Side-chain substitutions in a minibinder against YcdT

A phenylalanine on a target helix, next to a largely hydrophobic sheet, is the landmark of this site on the probable diguanylate cyclase YcdT from Eubacteriales.

Target sequence, possibly a single domain: MHLGNVQAVIMADCNYLKQTNDTKGHEFGDMLLQSVADGIKAVLPEKCIAMRVGGDEIFMVCPHTSKEKAEVLVQKMKEQMVKRSDEILQVSVSFGISTVENGEATFEEAYEEADQEMYKEKMASRVGRE

Starting 88-residue minibinder: MKIELIKQPKSPESKKESSKSIKEFAKKSLKKFFGKDLSPKEVAKEEAKKQKKKLSPKKRKILAIRAVLLAIFEDENLEEILEFLNKL

Backbone model:
């Protein structure tokens, strides 16, 4: 069906950045953002692009990457966030994944799907389940 | 807008593999909207105009991301584009 034309869009939101800045100062907020960036760099293949946009959101795009492969990358990035956490800084990131086959979705649609999935993860982790 | 690159293709081989699919992905809606391909500088200028029109934060981010993606793969100064976008 499609082997070389699937792209994964991965959105990430750095949790607790505002709280960290407000309670511990901007130096600690910058340390938090750097830890997130380092964890992403440790996992993403060279073919991928990652950029921080705004204060606390990260956009990633990976060519030739199925949804299943993108899920593996996200799990590995989550493991990096855990490794980089300590008693002073909790490195916590919410992720959302969208995949786009050639000609099926626009940039905006892929972005919005990944963003919505990221938000669902963020809300599920905060509420807890009864 | 604050945009900071975390990772991008560095080798010519990785850049060529990524360029075709990501460049086409980034360009799709631009042709639909403007009837033409835009250079990274033109995309960045359109982002500035849309910020003056008070468009949603999400749409501004999308345009800025597209400008950066195109700049990575075009023969344009990526750092100049980032500086321009970050002044907005």

That landmark is target Phe107. The binder's first and third helices meet around it, while a short binder strand pairs with the target backbone at Ala50 and Arg52. All structures and binding effects here are model predictions, so experiments could show something different. Each mutant is made from the template, meaning the best design so far.

1. Ile3Val/Phe25Tyr is predicted to be harmless, and the starting design remains the template. Binder Tyr25 stays against target Val100 and Phe107 and hydrogen-bonds to the backbone from Ala105 to Phe107, but leaves Val9, Val61 and Ala110. Polar gains may offset lost packing. Either residue at binder position 3 only grazes the target.

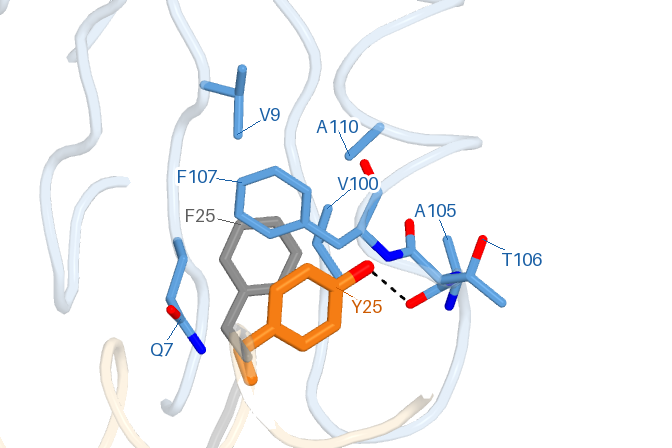
Phe25Tyr, with the old side chain gray, the new one orange, and target residues including Val100, Ala105 and Phe107 blue. In every panel, a dashed line is a polar contact in that particular model; the text counts only contacts that most of the models share.

2. Ile6Met/Ser29His/Ile65Trp ranks worse and is dropped. Binder Met6 keeps its strand pairing but loses target Lys41, Trp65 loses target Val53, and His29 settles against target Thr106. Binder Leu69 also parts from target Phe59, so the bulky tryptophan may disturb the third helix's fit, though its effect is not isolated.

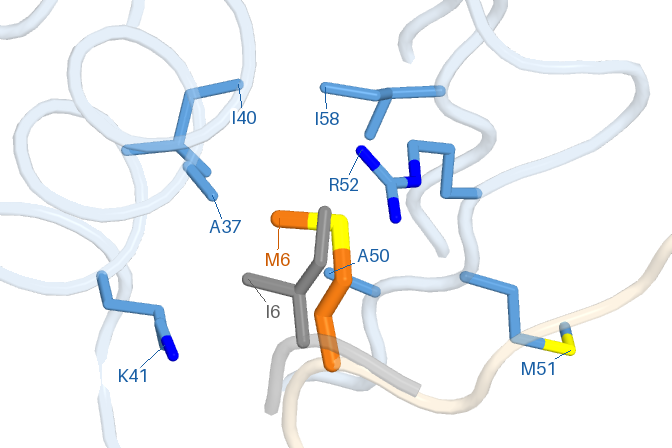
Ile6Met among target Ala37, Lys41, Ala50 and Ile58.

3. Lys2Tyr/Ile3Glu/Ile22Phe ranks far worse, and no reliable binding arrangement emerges. In the template, binder Lys2 makes a backbone hydrogen bond with target Gly54, and Ile22 rests on target Ile49 and Pro63. A phenylalanine might crowd that spot, but either of the other substitutions could be responsible.

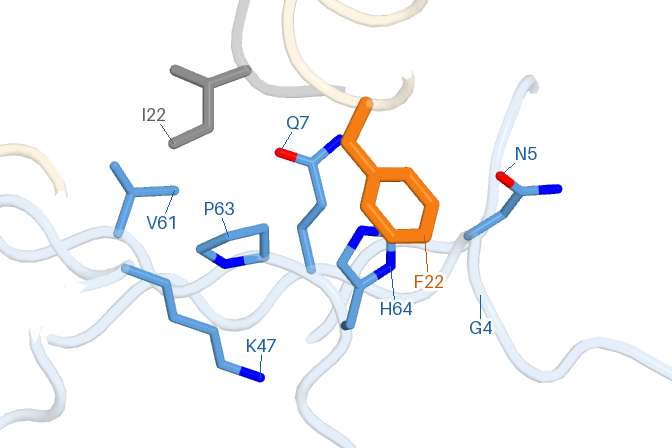
Ile22Phe laid onto the template's pose, near target Val61, Pro63 and His64.

4. Phe25Arg/Leu69Tyr is predicted to be very harmful, leaving the binder's placement uncertain. Both original side chains touch target Phe107, and binder Leu69 also meets target Ile49, Met51 and Phe59. Burying a charge and a larger, hydroxyl-bearing ring in these greasy surroundings is probably costly.

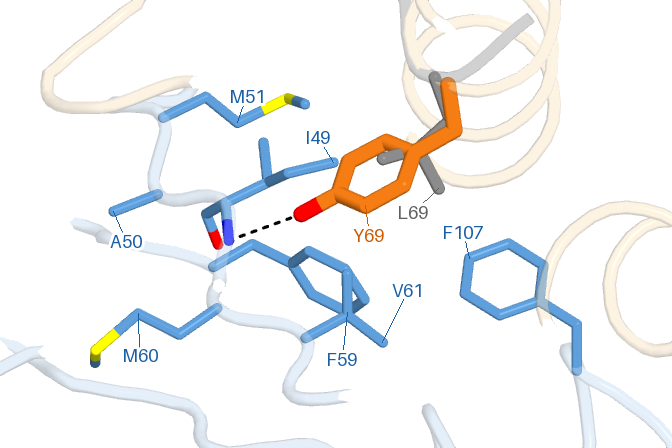
Leu69Tyr beside target Ile49, Met51, Phe59 and Phe107.

5. Ile6Asp/Leu69Phe also ranks far worse, with no dependable complex to inspect. Binder Ile6 normally nestles among target Ala37, Ala50 and Ile58, where aspartate would likely shed water for little return. Binder Phe69 stays hydrophobic but may be too large.

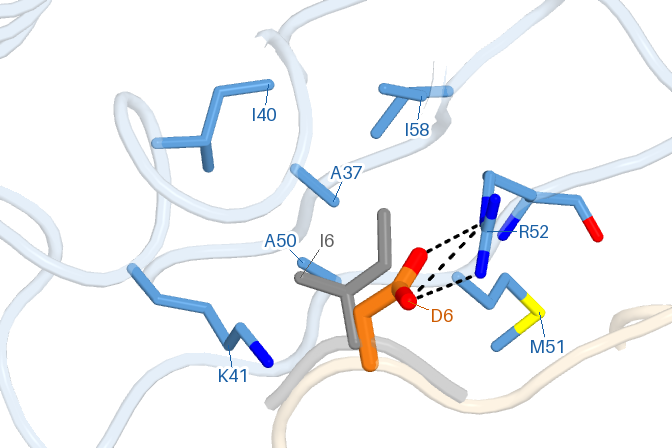
Ile6Asp with target Ala37, Ala50, Arg52 and Ile58.

6. Lys7Ala/Ile22Glu/Leu69Phe/Phe73Pro is predicted to do severe harm, and the binder cannot be placed with confidence. Template residues 22, 69 and 73 all cover target Ile49. Glutamate brings charge to that patch and proline can break the third helix, so there are several plausible causes.

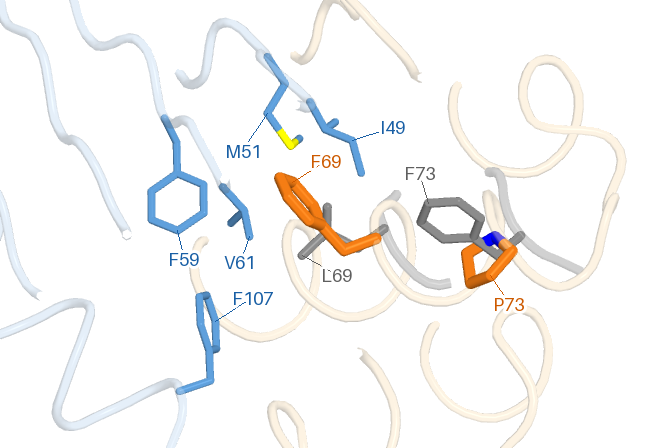
Leu69Phe and Phe73Pro near target Ile49, Met51 and Phe59.

7. Ser14Arg/Val68Ile leaves the ranking about level and is not kept. Binder Arg14 adds a salt bridge to target Glu46, while Ile68 touches target Met51 as valine did. Water competes for surface charges, which may explain why the new pair earns so little.

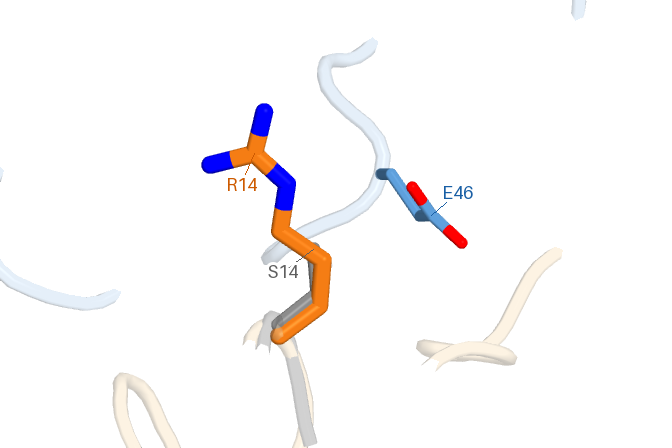
Ser14Arg next to target Glu46.

8. Pro9Met/Glu17Tyr comes out harmless in the prediction, so the template stands. Binder Met9 covers target Lys47 and Ile49 just as proline did, and Tyr17 leans on target His64. Elsewhere, binder Ile3 gains packing while Arg66 loses its salt bridge to target Glu108, possibly an even trade.

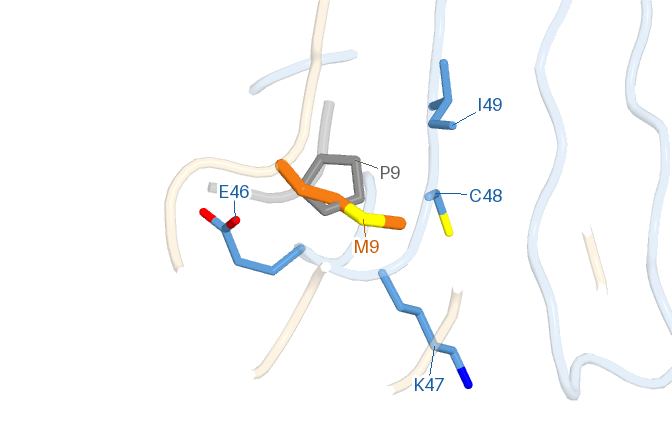
Pro9Met alongside target Lys47 and Ile49.

9. Phe25Leu/Ser29Ala/Glu47Lys/Lys59Gln ranks about the same and is set aside. The smaller binder Leu25 retains only target Gln7 and Phe107, and the other substituted positions have little or no target contact. Leucine appears tolerated despite filling less of the pocket.

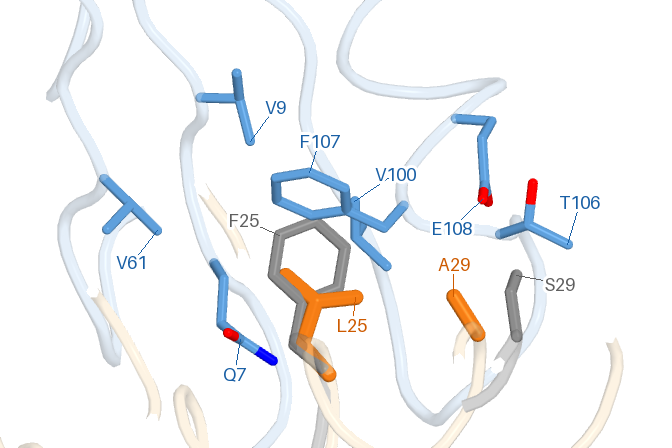
Phe25Leu and Ser29Ala near target Gln7, Phe107 and Glu108.

10. Leu5Pro/Ser14Glu/Ser29Ala/Ile72Gly ranks far worse, without a trustworthy bound structure. Proline removes a backbone NH from the binder strand, Glu14 would face the like charge of target Glu46, and Gly72 deletes a side chain that covered target Ile49. Any of these could contribute.

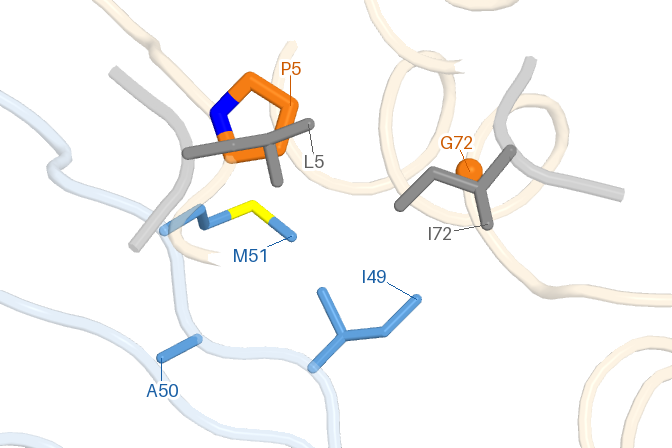
Leu5Pro and Ile72Gly with target Ile49, Ala50 and Met51.

11. Phe25Leu/Arg66Gln is predicted to be helpful and becomes the template. Binder Leu25 contacts target Val100 and Phe107, while Gln66 stays on target Phe107 but gives up the salt bridge to Glu108. Binder Ile3 now lies against target Met51 and Val53, and Ser21 gains a hydrogen bond to target Gln7. The local losses do not explain the improvement. Leu25 also appeared in the neutral mutant 9, which hints at a role for Gln66 without isolating it.

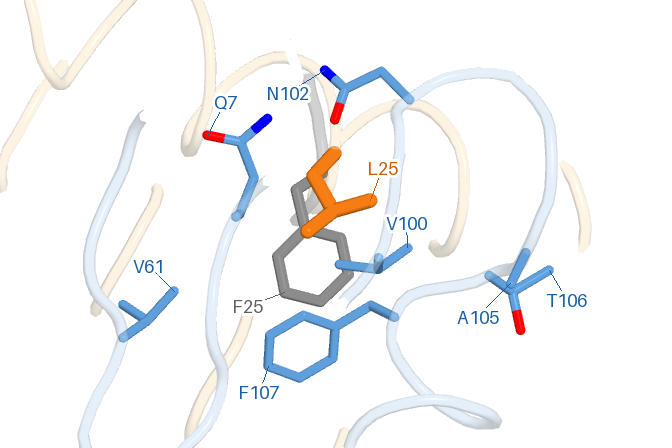
Phe25Leu among target Gln7, Val100 and Phe107.

12. Lys7Phe/Ser14Ala/Leu25Trp ranks better, and all three substitutions are carried forward. Binder Phe7 gives up lysine's hydrogen bond to the target Leu44 backbone, but keeps the strand pairing and spreads onto target Lys41, Glu46, Cys48 and Ala50. Binder Trp25 extends to target Gln7, Val9, Thr106 and Ala110, and hydrogen-bonds to the Ala105 backbone, as an indole NH can. Binder Ala14 loses a hydrogen bond to target Glu46. The broader aromatic packing plausibly outweighs the lost bonds, though neither ring can be credited alone.

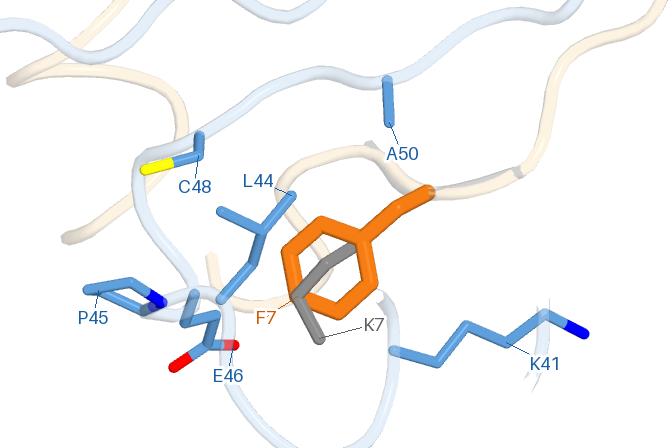
Lys7Phe beside target Lys41, Leu44, Pro45 and Cys48.

13. With Ile3Leu/Ser21Ile/Glu47Val/Lys61Arg, the design ranks better and replaces the template. Binder Ile21 exchanges a hydrogen bond to target Gln7 for packing against Gln7, Pro63 and His64, which may usefully extend the buried surface. Binder Leu3 shifts from target Met51 to Val53, Arg61 preserves the salt bridge to target Glu57, and Val47 makes no lasting contact. Binder Lys58 also gains a salt bridge to target Glu112. The gain belongs to the whole set.

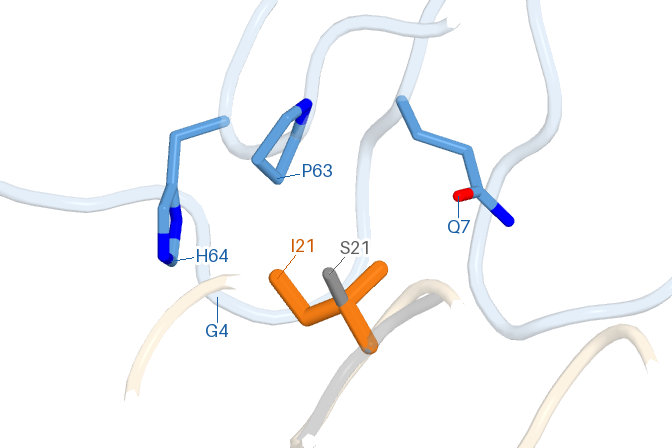
Ser21Ile near target Gln7, Pro63 and His64.

14. Phe33Trp/Leu69Val is predicted to be harmless but is not adopted. Binder Val69 holds target Phe107 while losing Ile49 and Phe59, and Trp33 only brushes target Glu108. Binder Ile22 and Ala26 pick up target Ile49 and Phe107 respectively, perhaps compensating for the shorter side chain.

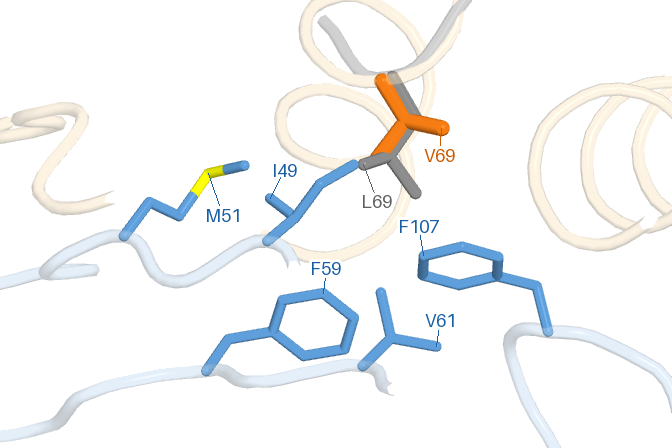
Leu69Val with target Ile49, Phe59 and Phe107.

15. Lys2Ser/Leu5Tyr/Ser11Tyr/Trp25Ile ranks far worse and is discarded. Binder Ile25 loses the hydrogen bond to target Ala105 and contact with Val9, Gly103, Thr106 and Ala110. Binder Tyr5 only skims target Met51, where leucine sat firmly, while Ser2 keeps its backbone bond and Tyr11 meets target Glu46. Since leucine was tolerated at binder position 25, smaller size alone is an incomplete explanation, and isoleucine's branching or a disturbed strand may contribute.

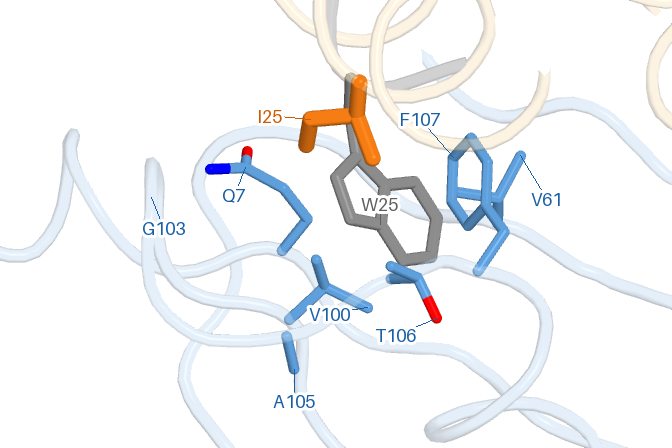
Trp25Ile among target Gln7, Val100, Ala105 and Phe107.

16. Ile6Tyr/Ser11Asp makes no real difference to the ranking, and the template is retained. Binder Tyr6 keeps its strand pairing and contact with target Ala37 and Ile58, but loses Lys41 and Met51. The backbone of binder Asp11 bonds to target Glu46, while binder Lys2 loses its bond to target Gly54 and approaches the like-charged Arg52. The site apparently has room for a ring at binder position 6.

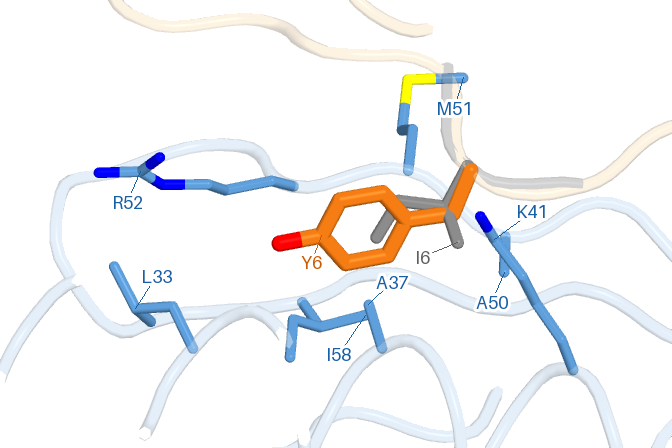
Ile6Tyr beside target Ala37, Ala50, Arg52 and Ile58.

The best design overall is mutant 13, which ranks far better than the start and has a confidently predicted interface. Relative to the start, it carries Ile3Leu/Lys7Phe/Ser14Ala/Ser21Ile/Phe25Trp/Glu47Val/Lys61Arg/Arg66Gln.

Final sequence: MKLELIFQPKSPEAKKESSKIIKEWAKKSLKKFFGKDLSPKEVAKEVAKKQKKKLSPKKRRILAIQAVLLAIFEDENLEEILEFLNKL

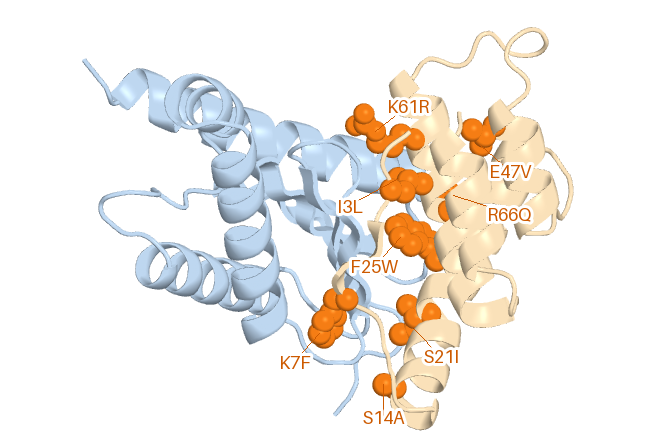
The final complex, with the target pale blue, the binder pale orange, and side chains that differ from the start as orange spheres.

For this target, the predictions favor a binder strand paired with target Ala50 and Arg52, with a hydrophobic residue such as isoleucine at binder position 6 and phenylalanine at 7. On the binder's first helix, they favor isoleucines at 21 and 22 near target Pro63, and tryptophan at 25 beside target Phe107, although phenylalanine, tyrosine and leucine are tolerated there. The preferred third helix has aliphatic residues at 62, 65, 68, 69 and 72, plus Phe73, covering the target patch around Ile49, Met51 and Phe107. Positive charges at binder positions 58 and 61 meet the target's acidic rim.

The predictions disfavor mutants that put charge at binder positions 6, 22 or 25, large rings at 65 or 69, or proline or glycine in the contacting strand and third helix, though each of these appears only alongside other substitutions. An extra salt bridge to target Glu46 brings no evident predicted gain. Overall, they favor well-fitted hydrophobic coverage built on intact backbone pairing.